# Fitting a nanobody to the surface of BolA

A site that mixes hydrophobic side chains, charges and exposed backbone poses a chemical problem: a binder gains by covering nonpolar surface, but pays for each polar group it takes out of water and leaves unpaired. Here the site spans helices, strands and loops of the DNA-binding transcriptional regulator BolA from Alphaproteobacteria.

Target sequence: MSTSTDLFFNRPLAEIINKKLSEALNPSELDIQDQSHLHKGHSEAPETGESHFYILIVSSVFDGMTRVSRQKKVFDILKNELKEKIHALSLKTLTPEEYDSMKS

Starting nanobody: EVQLVESGGGLVQPGGSLTLSCAASGSLSDFADMAWYRQAPGKKRELVAGIYIFDRIHYMDSVKGRFTISRDNAKNSVYLQMNSLRAEDTAVYYCAAFDWDSSFRPVTYWGQGTLVTVSS

The two are predicted to dock like this:
Amino acid sequence: MSTSTDLFFNRPLAEIINKKLSEALNPSELDIQDQSHLHKGHSEAPETGESHFYILIVSSVFDGMTRVSRQKKVFDILKNELKEKIHALSLKTLTPEEYDSMKS
Amino acid sequence: EVQLVESGGGLVQPGGSLTLSCAASGSLSDFADMAWYRQAPGKKRELVAGIYIFDRIHYMDSVKGRFTISRDNAKNSVYLQMNSLRAEDTAVYYCAAFDWDSSFRPVTYWGQGTLVTVSS
Repeated sequence: MSTSTDLFFNRPLAEIINKKLSEALNPSELDIQDQSHLHKGHSEAPETGESHFYILIVSSVFDGMTRVSRQKKVFDILKNELKEKIHALSLKTLTPEEYDSMKS
Repeated sequence: EVQLVESGGGLVQPGGSLTLSCAASGSLSDFADMAWYRQAPGKKRELVAGIYIFDRIHYMDSVKGRFTISRDNAKNSVYLQMNSLRAEDTAVYYCAAFDWDSSFRPVTYWGQGTLVTVSS
């Protein structure tokens, strides 16, 4: 598993996401970014439910799957978090072959 | 590059309605998330409504039941229907799009804003 950015300072939700995605998808790359603080650069929003996560996932589980199917799979894995805690979730879902061919 | 252009703002009486439009130009990804924010004078910019993949929609509490966000992917446009407007809805409204750059880094695009004034 490639090193993802350590999100220790945002740990409760990002740690849950990391564990669930790692267990379900065994990714070769998993990068989880809580971008709520970038939105806070335009306002001070103290409220929960304004979390916006960007997640890059590279996994061979995605082989032969359409982009839509990959994203639905991730949403199913995280459905409880999406219902209660994640406000917005932006995904990039790639096979290892796709990731290798797109790297520059 | 991506450019967002808002339109539809104006002066309206309390209880009135406006429809805001946001047209995207350039190369947004399929399924880029889009949202409306607003900023009143002396206040911080706040999320009003977002429209996300798989028809997921979020509204701030104070606009639920009054505002409706929608999207027309064929026109690369997102809309905010605002009904039952109140004085506290007065703000500059901004369109935002959330996407990925070619290095797989998050990027946010913002429009220039359109002013909505709710006043008698």

All structures and binding effects described here come from computation rather than experiment. Each trial is compared with the baseline, the best design so far. Numbering is sequential along each chain, not by an antibody scheme, and substitutions are always in the binder.

## Trial 1: D33E

D33 in CDR1 hydrogen-bonds to target S90. With glutamate, predicted affinity is essentially unchanged, and the baseline stays. The longer acid makes the same bond, so extra reach seems to add nothing.

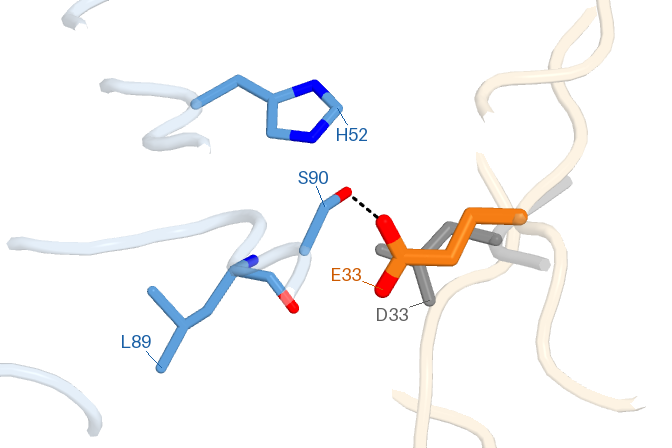
D33E near target H52, L89 and S90, with the old side chain gray, the new one orange and target residues blue. These views use one predicted model apiece and draw its polar contacts as dashes; the discussion ignores those that don't recur across predictions.

## Trial 2: F104L

F104 in CDR3 rests against target L56, L94, Y99 and M102. The leucine variant is a better predicted binder and becomes the baseline. L104 trades target L56 for K92 and keeps the other partners, suggesting that a smaller, branched hydrophobe fits this patch more comfortably.

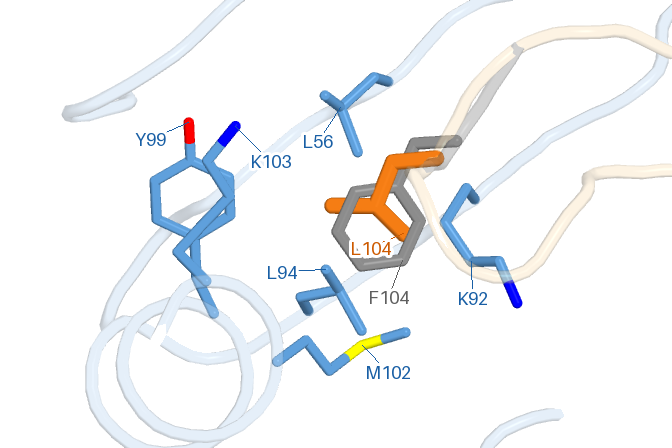
F104L among target L56, K92, L94, Y99 and M102.

## Trial 3: F54L

F54 in CDR2 lies against target Q71, K72 and F75. The predicted effect of leucine is neutral, so phenylalanine stays. L54 touches the same helical residues, which apparently do not require an aromatic partner.

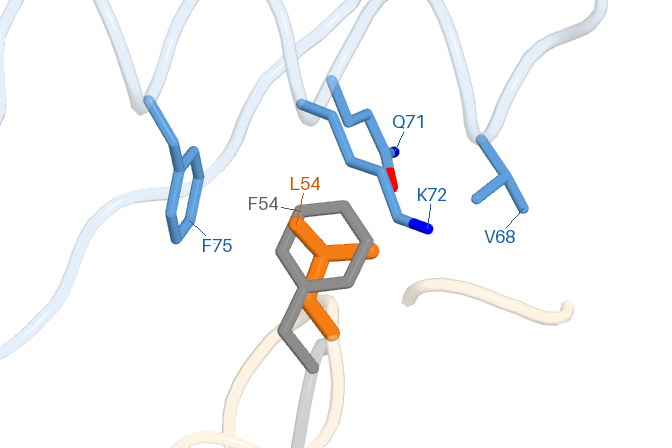
F54L beside target Q71, K72 and F75.

## Trial 4: F31D + I53Q + F54L

F31 in CDR1 touches target R67 and V68. In CDR2, I53 and F54 both meet target Q71 and F75, and F54 also reaches K72. Predicted affinity increases, and all three substitutions carry forward.

D31 forms a salt bridge with target R67 and a hydrogen bond to Q71, and binder D30 also pairs with R67. Q53 contacts target Q71, S90 and L91, hydrogen-bonding to the L91 backbone, while L54 keeps its predecessor's partners. Since F54L alone is neutral, the new polar pairings probably explain the gain, though positions 31 and 53 cannot be credited separately.

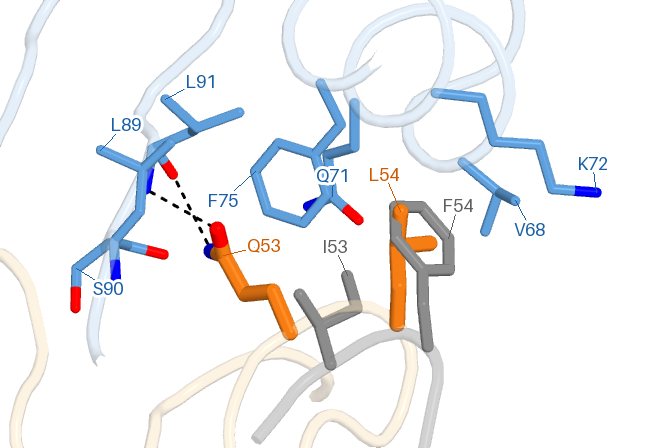
I53Q and F54L with target Q71, K72, F75, S90 and L91.

## Trial 5: D99K + S102R + P106A

In CDR3, D99 grazes target Y54, S102 has no lasting partner, and P106 sits against target Q33 and Y54. The combination underperforms in silico and is dropped. Neither K99 nor R102 engages the target steadily, and A106 keeps only Y54. Lost packing, a looser loop or added positive charge could each contribute.

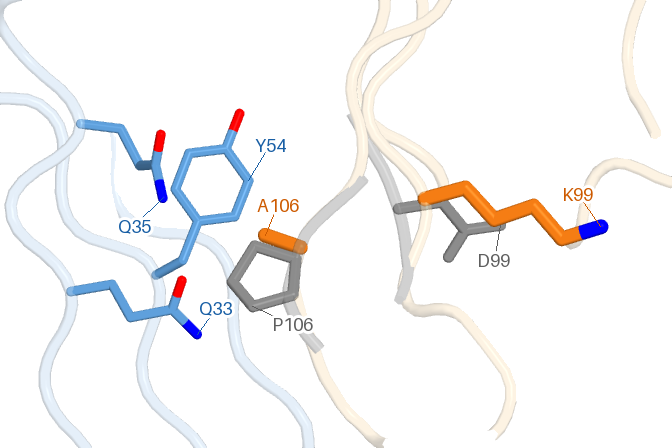
P106A and D99K with target Q33, Q35 and Y54.

## Trial 6: Y52D

Y52 in CDR2 covers target H87 and A88. With aspartate, predicted affinity decreases, so the baseline stands. D52 touches target F75 instead, while binder Q53 loses its hold on target L91 and binder D30 loses its salt bridge. The ring may help position the surrounding interface.

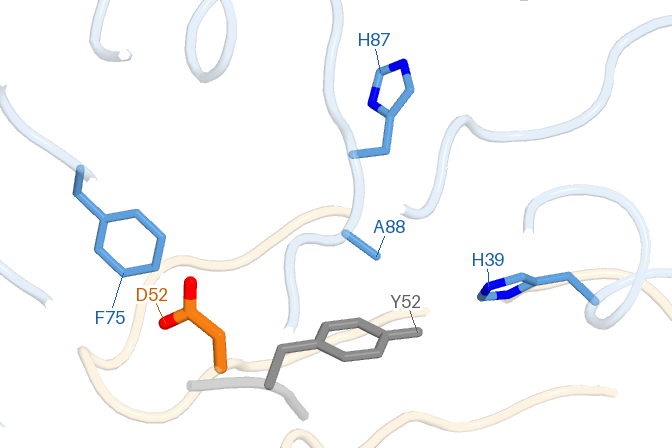
Y52D near target F75, H87 and A88.

## Trial 7: Y52N

An uncharged amide now replaces the tyrosine lying against target H87 and A88. This variant is a poorer predicted binder and is set aside. N52 only brushes target F75. Binder Q53 gains a hydrogen bond to target Q71, but CDR2 loses packing against target K72, H87 and L91. Both replacements suffer, which implicates the missing ring more than charge.

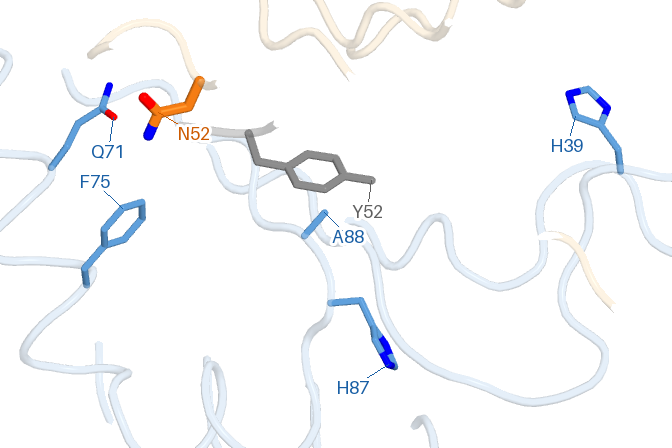
Y52N near target Q71, F75, H87 and A88.

## Trial 8: Q53F + H58S + P106L

Q53 bonds to the backbone of target L91, H58 in CDR2 leans on target H87, and P106 meets target Q33 and Y54. The predicted effect is strongly negative, and nothing is kept.

The binder shifts on the target. F53 retains only target Q71, S58 scarcely reaches target H87, and L106 meets target Q35 and Y54. Binder D31 and L54 also lose contacts with the helix. This trial alone cannot apportion the damage.

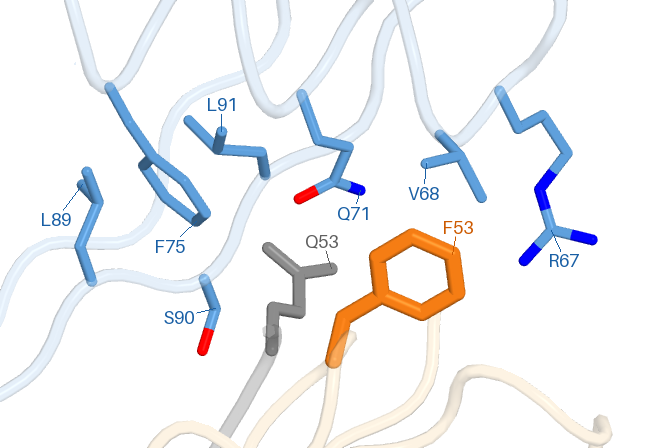
Q53F, one of three substitutions, with target Q71, S90 and L91.

## Trial 9: Q53F

Only Q53 changes here, starting from its place against target Q71, S90 and L91. The variant underperforms in silico, though less severely than the triple, and glutamine stays. F53 lies against target R67 and Q71, while the binder loses D30's salt bridge and D31's hydrogen bond. Phenylalanine's side chain cannot hydrogen-bond to the target backbone, and its bulk probably disturbs the nearby polar pairs.

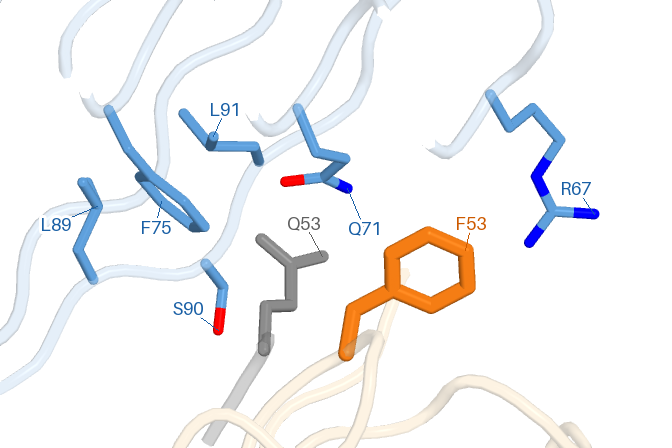
Q53F with target R67, Q71, S90 and L91.

## Trial 10: Y52I + S103D + T108L

Y52 contacts target H87 and A88, while in CDR3 S103 has no regular partner and T108 skims target Y54. Predicted affinity decreases sharply, and the baseline holds. The model finds no reliable binding arrangement, so contacts cannot explain the result. Losing Y52 is a plausible contributor, given trials 6 and 7.

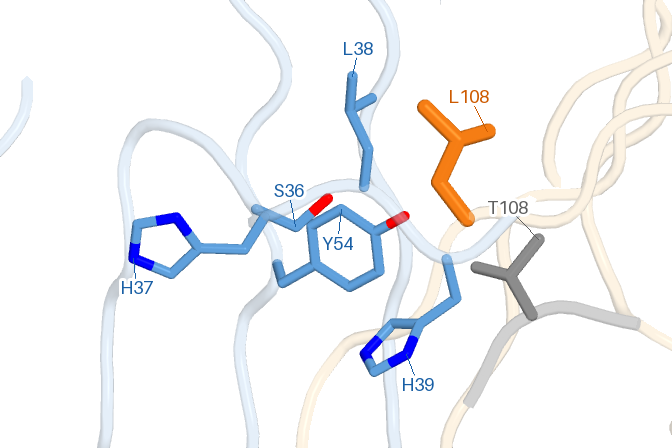
T108L near target H37, L38, H39 and Y54.

## Trial 11: P106L

P106, against target Q33 and Y54, now changes alone. Predicted binding is about level, and proline remains. L106 keeps target Y54 and exchanges Q33 for Q35, while binder F98 loses target H52. Another nonpolar side chain seems able to serve here, making this substitution an unlikely main cause of the loss in trial 8.

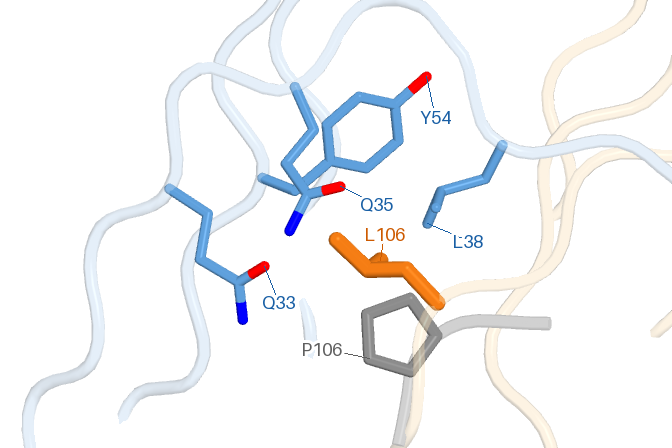
P106L beside target Q33, Q35 and Y54.

## Trial 12: S102Y

S102 makes no persistent contact with BolA. The tyrosine variant roughly matches the baseline in silico and is not adopted. Y102 finds no partner either, so the position probably lies outside the interface.

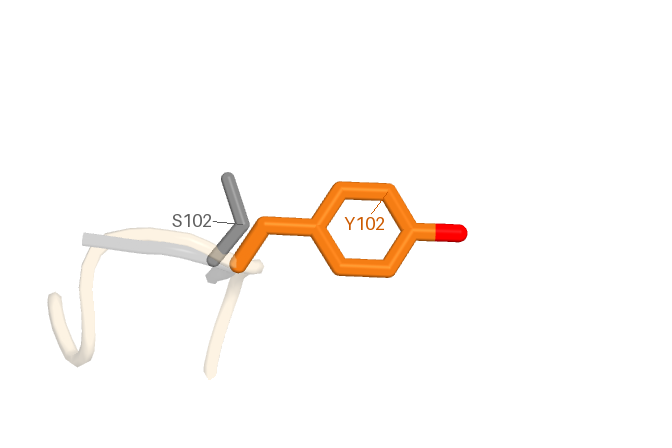
S102Y, with no target residue close enough to draw.

## Trial 13: R56T + D99G + L104G

R56 in CDR2 lies on target F75 and hydrogen-bonds to the backbone of target I86 and H87. D99 grazes target Y54, and L104 nestles among target K92, L94, Y99 and M102. The result is a far poorer predicted binder and is discarded.

T56 hardly reaches target F75, G99 still grazes target Y54, G104 has no steady contact, and binder W100 loses target L56. Stripping two anchors is the likely cause, perhaps compounded by glycine's flexibility, but no substitution is isolated.

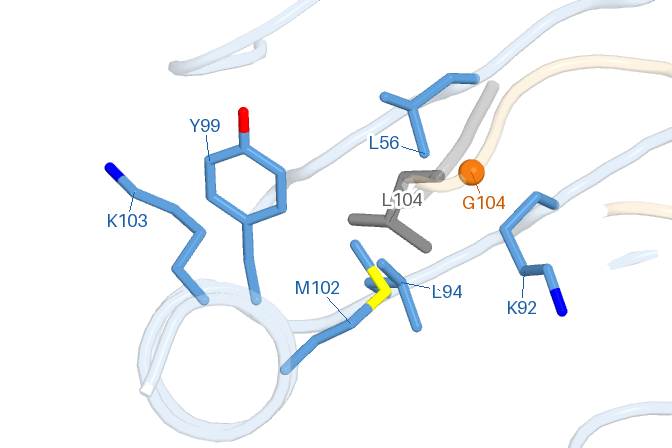
L104G among target K92, L94, Y99 and M102.

## Trial 14: D33A

Alanine replaces the aspartate that hydrogen-bonds to target S90. The predicted effect is positive, and this becomes the baseline. A33 has only glancing contact with target H52 and S90, so new contacts do not explain the gain. Possibly a carboxylate here, whether aspartate or glutamate, costs more to take out of water than its bond repays.

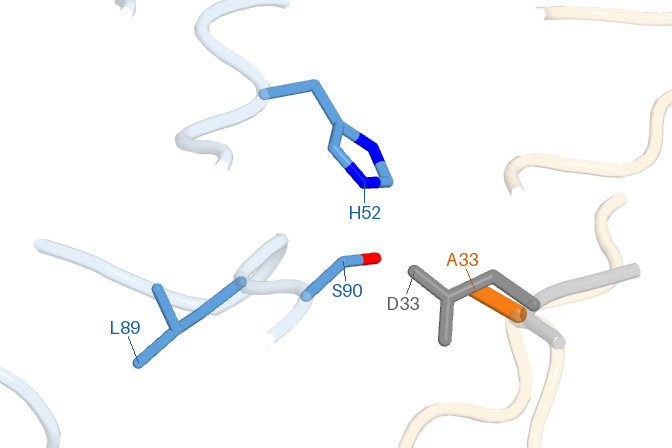
D33A near target H52, L89 and S90.

## Trial 15: L54Y

L54 sits against target Q71, K72 and F75. Predicted affinity decreases with tyrosine, so leucine is retained. The new ring exchanges target Q71 for V68. Binder D31 gains a salt bridge to target K92, but D30's bridge and D31's packing with target R67 disappear, as does binder Y52's contact with target H87. Since phenylalanine and leucine tie in trial 3, the hydroxyl is a likelier cause than the ring.

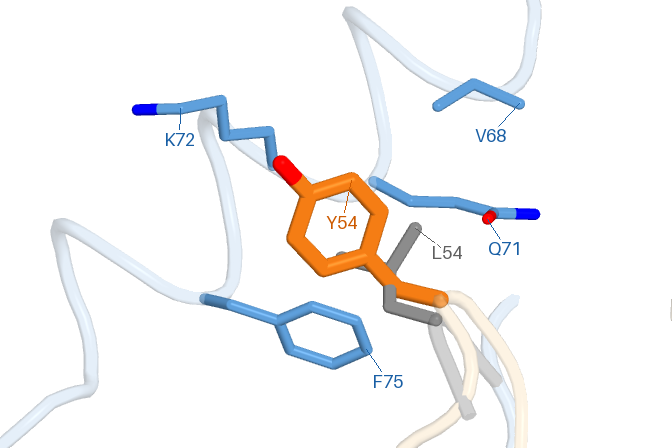
L54Y beside target V68, Q71, K72 and F75.

## Trial 16: H58Y

H58 rests on target H87. Tyrosine makes no appreciable difference to predicted affinity, and histidine stays. Y58 keeps the same contact, suggesting that either flat ring will do.

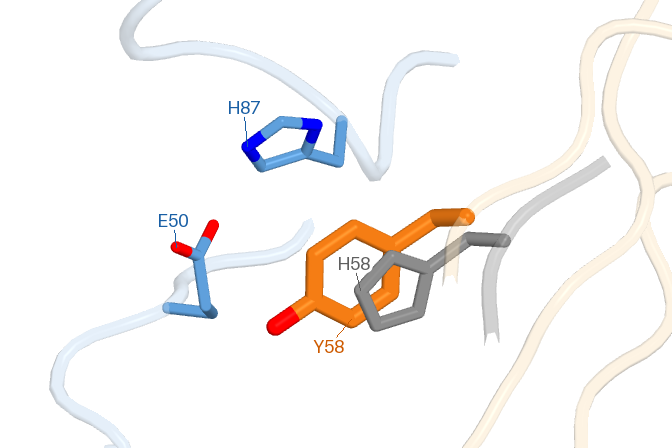
H58Y near target E50 and H87.

## Trial 17: A33S + S102L + S103G

A33 lightly touches target H52 and S90, S102 lacks a steady partner, and S103 brushes target K103. The net predicted effect is neutral, leaving the baseline in place.

S33 grazes target S90 and L102 remains unengaged. The G103 backbone hydrogen-bonds to target K92, and binder W100 to the backbone of target L91, but binder L104 loses target K92 and L94. Gains and losses may cancel.

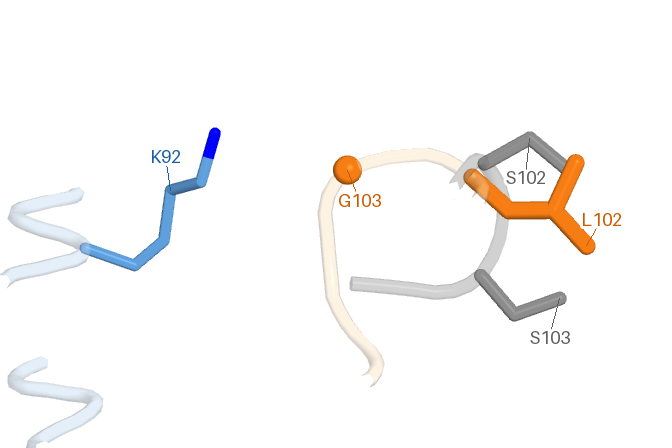
S103G and S102L near target K92, with the old binder laid onto the new pose.

## What the predictions favor

The best design comes from trial 14 and carries F31D + D33A + I53Q + F54L + F104L. It greatly outperforms the start in silico, with a confidently modelled interface.

Final sequence: EVQLVESGGGLVQPGGSLTLSCAASGSLSDDAAMAWYRQAPGKKRELVAGIYQLDRIHYMDSVKGRFTISRDNAKNSVYLQMNSLRAEDTAVYYCAAFDWDSSLRPVTYWGQGTLVTVSS

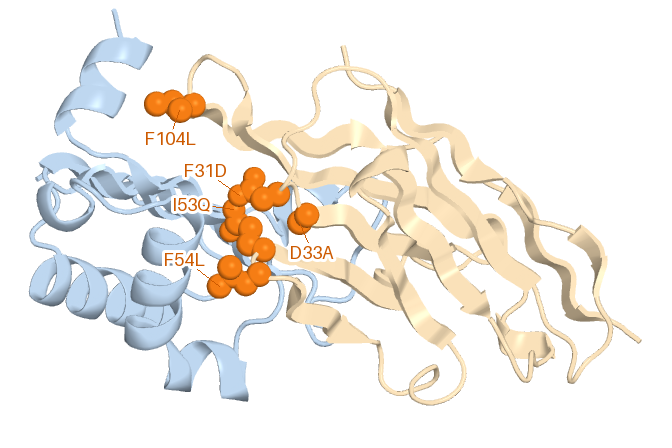
The final complex, with the target pale blue, the binder pale orange and side chains that differ from the start as orange spheres.

In CDR1, the predictions favor acids at 30 and 31 facing target R67, and a small, uncharged residue at 33. In CDR2, they favor tyrosine at 52 against target H87 and A88, glutamine at 53 reaching the backbone of target L91, and a nonpolar residue such as leucine at 54. Binder R56 links target F75 with the H87 backbone, though it is never varied alone, and histidine or tyrosine serves at 58.

In CDR3, leucine is preferred to phenylalanine at 104, and proline or leucine suits 106. Binder F98 and W100 cover the surface around target Y54, but alternatives are untested.

The predictions argue against small polar residues at 52, phenylalanine at 53, tyrosine at 54, and trimming 56 and 104 together. They also disfavor an acid at 33, even though it makes a hydrogen bond.